The surface covered by this binder, on a lipocalin-like protein from Gillisia, is made mostly of loops, with some strand and helix, and mixes exposed tyrosines with acidic side chains. The binder was a 93-residue miniprotein with two helices.

Target sequence: MKKTLLILVILASFYSCTKDADDAAKTIDYTGEWELVKMTGSFAGSETTGSDMDWQETYLIKEDETFTKTRVRGDSTSTVSGTYTFTNDGLLDETAGVVIYIEFLHNSKNVLIGNCYSNRSTEYLYFNSKNEMKSTWEACDGPGLKYLNRK

Starting binder: SQLERLFRKLMFHLKMMRRLKRRERQNRQQFRRLRQQIRQIPDPQERRQLMQQLRQQERQFRQQMQQLMQEVRQHIRRVMQQIRQEIRRQRLQ

Backbone model:
């Protein structure tokens, strides 16, 4: 049991943390509250903002490498949490204006996760040069989601 | 344009495949280091028990990685089909 726990802890480090982030890009401070300000659908003119969006949502990115995500939908408010890491793929960042990717690893699977890959509790978003955070969920026909920093 | 949007989707999934292959490589290195550490344990029963547990975790990781890579390949194929269909649609206009 005790030695089994040591091996499991090492493997949990594999799943919860990647150290691929570019040091220069990581010097930008992305901590704080990131509020969803725009949703876009799959066709032109399908953009919604503010209270017209299907839900309101924030990420709180904390200095201790944890996050919380809060979604308000109708009368329901849901909050989930986990850890995050920064990564840099290096491919085609100029086309989308990507500065760096952020990987949110949720503590467990939950209904607030928007991702393209069903067997993980991970969301991938990115930051661009306009200081916006955007979802990658639209790569598999999810909504386009744009967030701005509130503090 | 619609083709530009589809190419961006394709490139995202191609980047994800590259990321998964890099993560698989890193994990293989970590499993090798763990095996070397376990081989240094003097008690044969403890060494055998830990090696068995490591092999089970390697199988679980490999299965998860194969499933993820299969999903990425499925998205790549679907987006490629959408690109071909959009090119055909533009030609018929």

All structures, and the direction of every change in binding, were computed, and none was checked by measurement.

At the start, binder helix 1 laid Phe12, His13 and Met16 across a patch formed by target Cys116, Tyr117, Tyr124, Thr136 and Ala139, while its basic residues paired with surrounding carboxylates. Helix 2 also met target Tyr117, through Glu71, Val72 and His75.

The first mutant, p.His75Trp in helix 2, ranked higher than the start and was carried forward. Tryptophan kept the histidine's hydrogen bond to the target Cys116 backbone and its contact with Tyr117, and also reached Cys140 and Asp141. The larger ring probably covered these loops more fully.

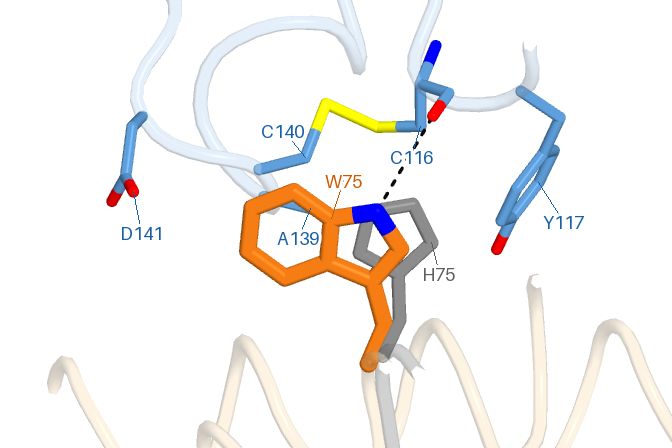
Binder p.His75Trp, with the old side chain gray, the new one orange, and target residues including Cys116, Tyr117 and Cys140 blue. Only one of the repeated predictions is pictured each time, with dashes for its possible hydrogen bonds; the description keeps to bonds found in a majority of the models.

Pairing p.Met16Phe with p.Gln26Glu in helix 1 left the ranking about level, and neither was kept. Methionine had touched target Tyr117 and Tyr124, whereas phenylalanine reached only Tyr117. Position 26 gave up a glancing contact with target Thr18.

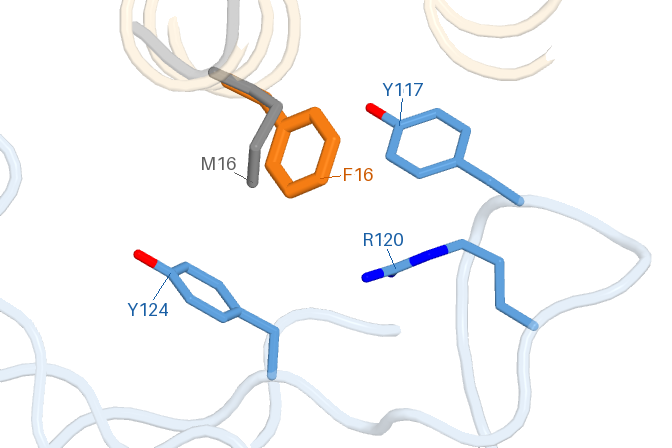
Binder p.Met16Phe beside target Tyr117, Arg120 and Tyr124.

The helix 1 substitution p.Asn27Thr was predicted to be tolerated, but was not retained. Threonine lost the asparagine's contact with target Phe14, which apparently contributed little.

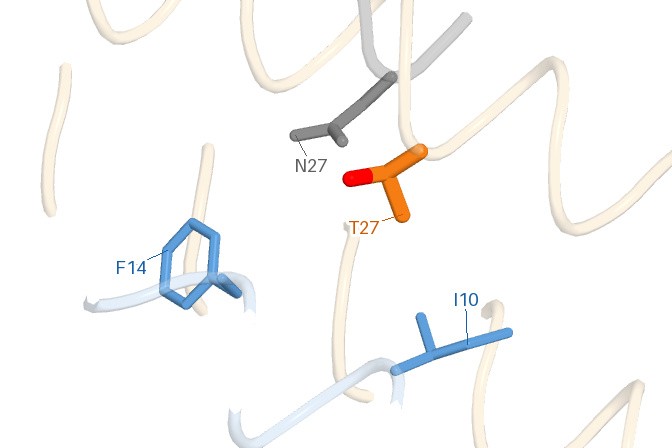
Binder p.Asn27Thr with target Ile10 and Phe14.

With p.His13Arg in helix 1, the design ranked far lower. Histidine had nestled against target Cys116, Tyr117 and Ala139, hydrogen bonding to Tyr117 and the Ala139 backbone. The mutant could not be placed reliably, suggesting that a long, charged chain could not replace that compact polar ring.

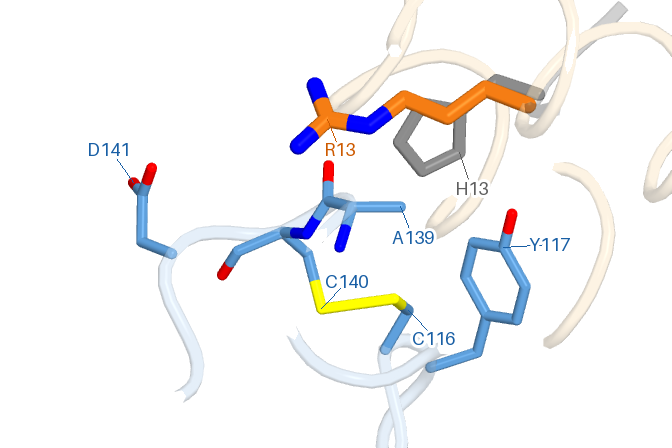
Binder p.His13Arg, laid onto the earlier pose, near target Cys116, Tyr117 and Ala139.

In helix 2, p.Gln64Asp made no appreciable difference and was set aside. A hydrogen bond to target Tyr15 dwindled to a marginal contact, so it was probably dispensable, or offset by new contacts elsewhere.

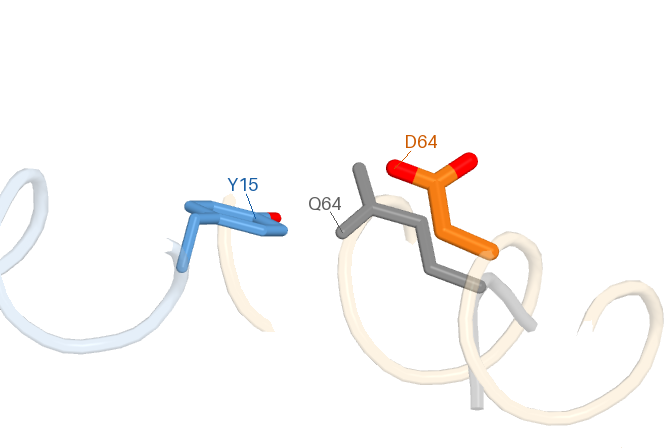
Binder p.Gln64Asp beside target Tyr15.

The helix 1 pair p.His13Phe and p.Arg18Asn underperformed severely in silico, yielding no trustworthy pose. Phenylalanine cannot make the hydrogen bonds of binder His13, a plausible cause, although Arg18, which had rested against target Leu91, changed too.

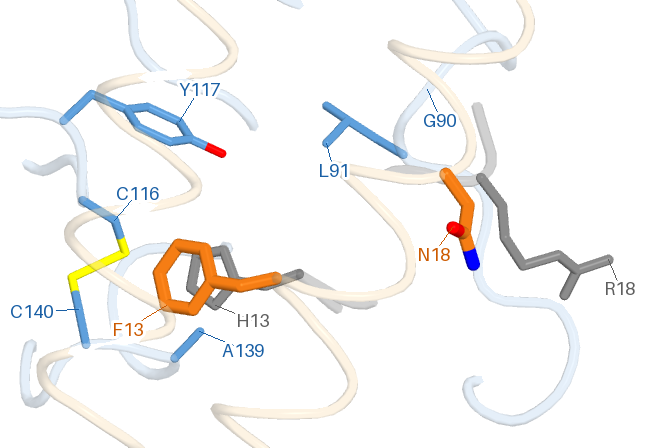
Binder p.His13Phe and p.Arg18Asn with target Gly90, Leu91, Tyr117 and Ala139.

The ranking hardly moved with p.Gln57Met in helix 2, which was not kept. Contact passed from target Ile10 and Leu11 to Ile7, seemingly an even exchange of hydrophobic partners.

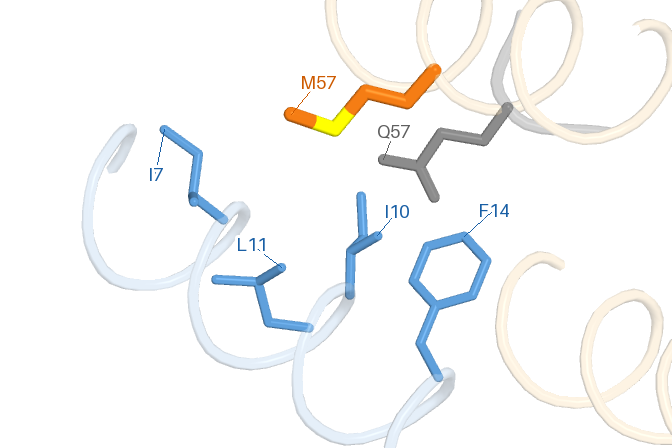
Binder p.Gln57Met near target Ile7, Ile10 and Leu11.

When p.Lys15Arg and p.Arg19His entered helix 1 together, the modelled interface improved greatly, making this the best design so far. Lys15 had simply leaned on target Leu91; arginine added a hydrogen bond to its backbone and a salt bridge to Asp93. Binder position 19 traded a salt bridge with target Asp89 for hydrogen bonds to the Asp89 backbone and Tyr124, and settled against Thr87, Gly90 and Leu91. Binder Arg18 also gained a hydrogen bond to the target Gly90 backbone. A closer fit to this loop probably explained the gain, though neither substitution can be credited alone.

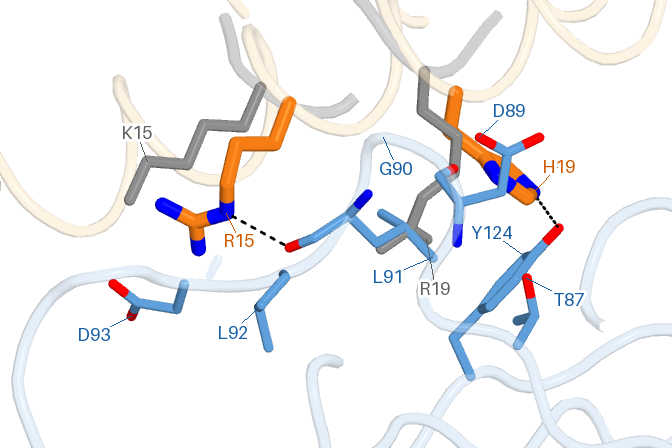
Binder p.Lys15Arg and p.Arg19His with target Asp89, Leu91, Asp93 and Tyr124.

Combining p.His19Val in helix 1 with p.Val72Tyr in helix 2 was predicted to be highly damaging. Valine touched only target Asp89 and lacked the histidine's hydrogen bonds, while binder Arg18 let go of target Gly90. Position 72 still met target Tyr117. The lost contacts pointed to position 19, but the tyrosine may have contributed.

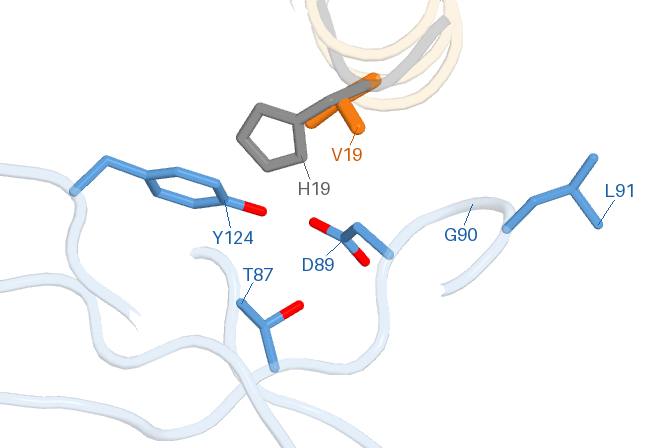
Binder p.His19Val near target Asp89, Gly90 and Tyr124.

A mutant carrying p.Arg18Asn and p.Trp75Tyr ranked alongside the best design so far without replacing it. Asparagine only grazed target Gly90, losing the backbone hydrogen bond, whereas tyrosine preserved the tryptophan's interactions with target Cys116, Tyr117 and Cys140. This tolerance of binder Asn18, albeit in a newer background, suggested that p.His13Phe had caused the earlier collapse.

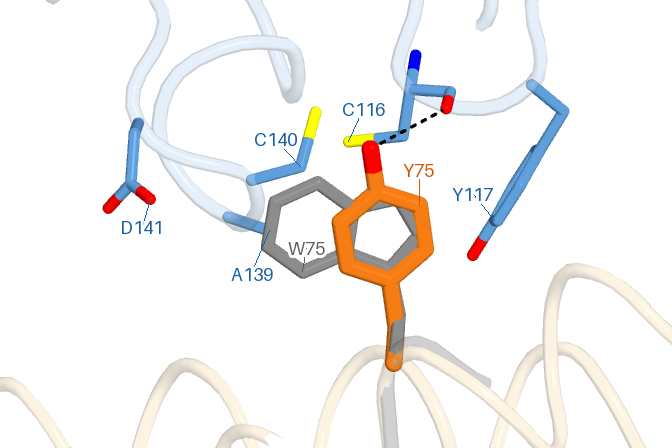
Binder p.Trp75Tyr beside target Cys116, Tyr117 and Cys140.

Together, p.Gln26Arg and p.Asn27Thr in helix 1 and p.Leu68Val in helix 2 outperformed the best design so far in silico, and all were adopted. At position 26, a hydrogen bond to target Asp89 became a salt bridge. Thr27 made no lasting contact, and Val68, like leucine, lay against target Tyr117 and Arg120. The new charge pair was the likeliest explanation, but was never tested alone.

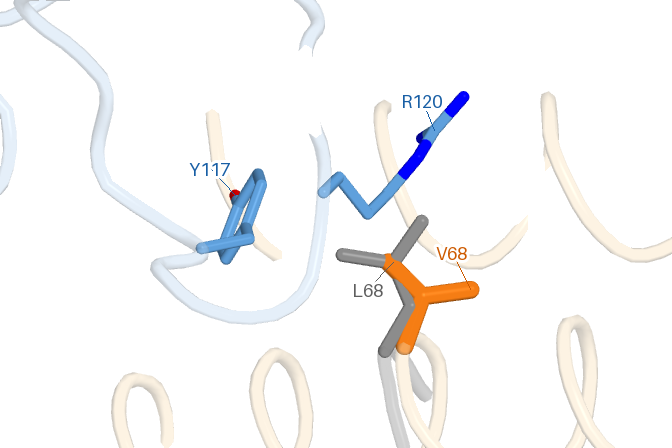
Binder p.Leu68Val with target Tyr117 and Arg120.

Near the end of helix 2, p.Arg91Leu was essentially neutral and was dropped. Neither side chain engaged the target consistently.

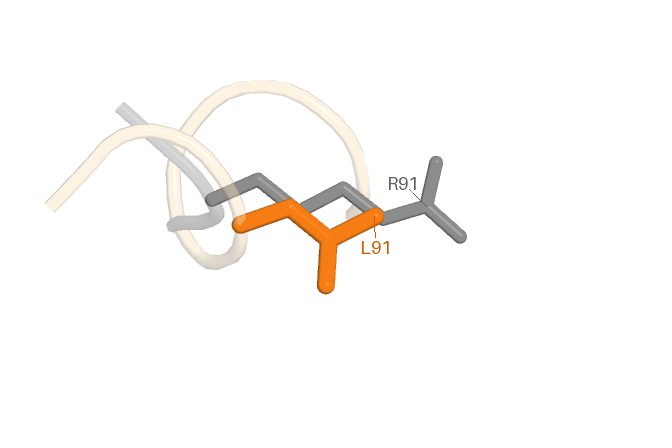
Binder p.Arg91Leu, with no target residue near enough to draw.

Tried in this background, p.Gln64Asp again ranked about level and was left out. Glutamine now had no stable partner, and aspartate merely brushed target Tyr15.

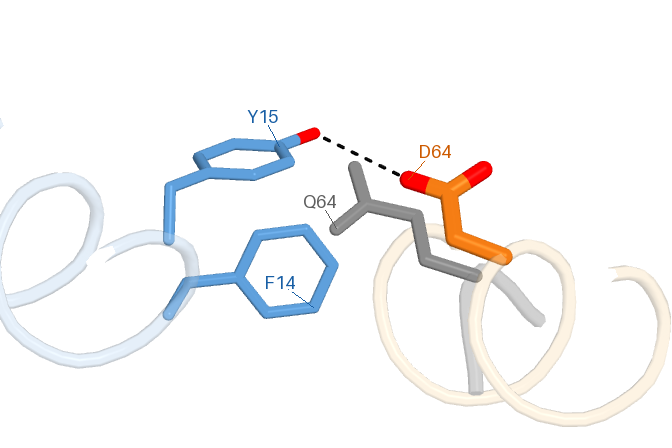
Binder p.Gln64Asp near target Phe14 and Tyr15.

With p.His19Tyr and p.Gln30Met in helix 1 and p.Glu46Leu in helix 2, the modelled interface deteriorated sharply. Tyrosine found a hydrogen bond to target Glu103 but lost the histidine's bonds to Asp89 and Tyr124. The binder shifted, and its Arg18 left target Gly90. Since positions 30 and 46 had no persistent contacts before or after, the larger ring probably fitted the loop poorly.

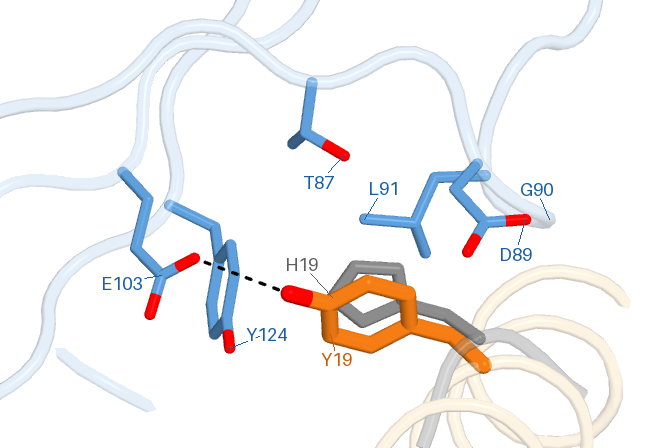
Binder p.His19Tyr with target Asp89, Glu103 and Tyr124.

The combination of p.Gln30Val and p.Val72Tyr was inferior by the score. Position 30 stayed out of the interface. Tyr72 touched target Tyr117 as valine had, but binder His13 and Met16 lost their packing against that ring, suggesting that the extra bulk disturbed its neighbours.

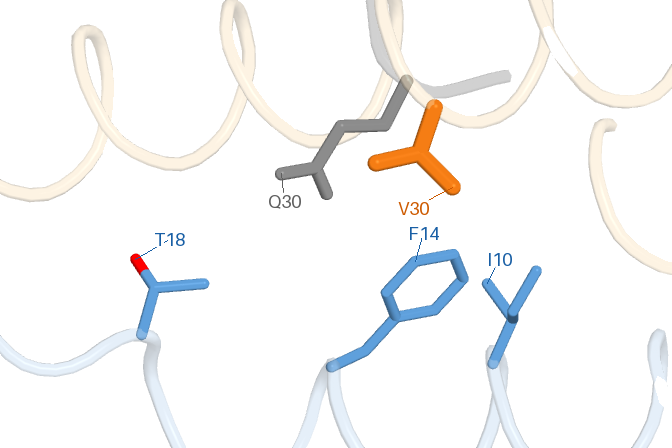
Binder p.Gln30Val near target Ile10, Phe14 and Thr18.

In the loop between the helices, p.Pro42Gln was predicted to be tolerated and was not taken up. Neither residue held a contact with the target.

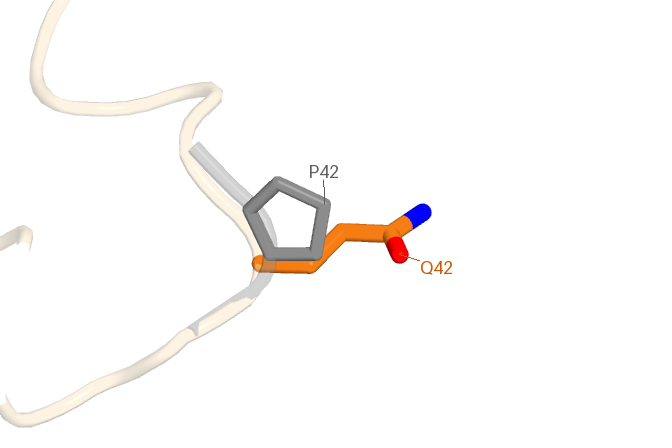
Binder p.Pro42Gln, with the old binder laid onto the new pose and no target residue within drawing range.

Adding p.Arg28Met in helix 1 together with p.Gln64Asp changed the ranking little, so the best design so far stood. Position 28 had no regular partner either way, and Asp64 only skimmed target Arg120.

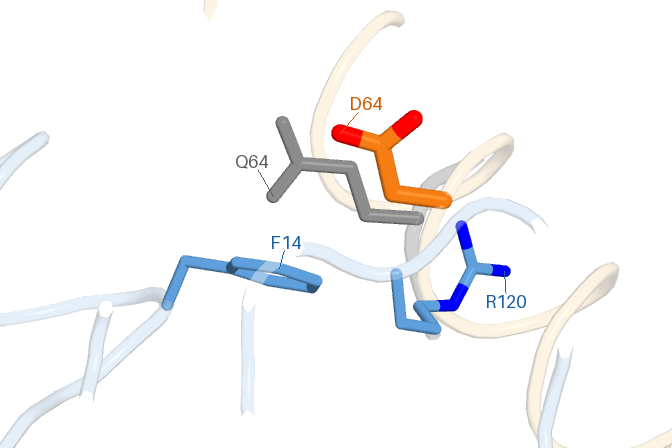
Binder p.Gln64Asp with target Phe14 and Arg120.

The helix 1 mutant p.Phe12Ile ranked far lower. Isoleucine still touched target Thr136 and Ala139, but the binder moved, separating its Met16 from target Leu91 and its Arg18 from target Gly90. The flat ring may have seated the helix in a way that a branched side chain could not.

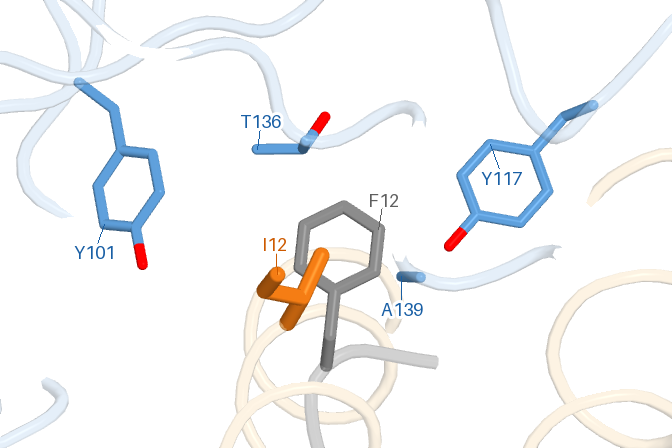
Binder p.Phe12Ile among target Tyr101, Tyr117, Thr136 and Ala139.

The best design overall carried p.Lys15Arg, p.Arg19His, p.Gln26Arg, p.Asn27Thr, p.Leu68Val and p.His75Trp. It ranked far higher than the start, with a confidently predicted interface.

Final binder: SQLERLFRKLMFHLRMMRHLKRRERRTRQQFRRLRQQIRQIPDPQERRQLMQQLRQQERQFRQQMQQVMQEVRQWIRRVMQQIRQEIRRQRLQ

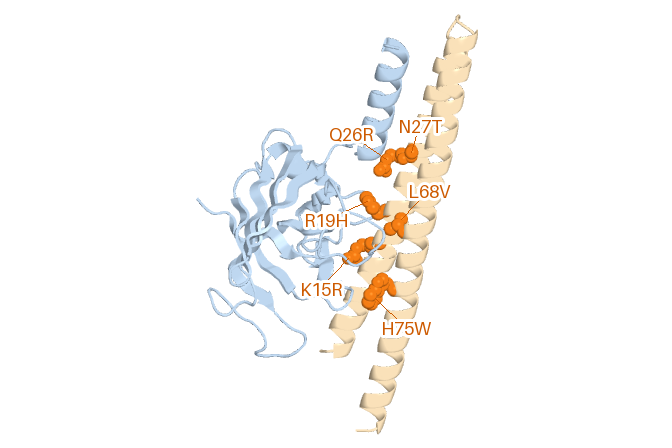
The final complex, with the target pale blue, the binder pale orange, and side chains that differ from the start as orange spheres.

The predictions favored a binder that held two neighbouring patches. Around target Tyr117 and Ala139, they favored an aromatic ring at binder position 12, a hydrogen-bonding histidine at 13, a small hydrophobic residue at 72, and tryptophan or probably tyrosine at 75, able both to cover the loops and to bond to the backbone. Along the acidic target loop from Asp89 to Asp93, they favored binder His19 flanked by Arg15 and Arg26, combining backbone hydrogen bonds with salt bridges, although these substitutions were adopted only in groups.

The changes to avoid, by these predictions, were replacing binder Phe12 or either histidine, and probably adding bulk at 72. Substitutions at peripheral binder positions such as 27, 28, 42, 57, 64 and 91 offered little. The modelled interface appeared to depend most on side chains whose size and hydrogen bonding matched the target's loops.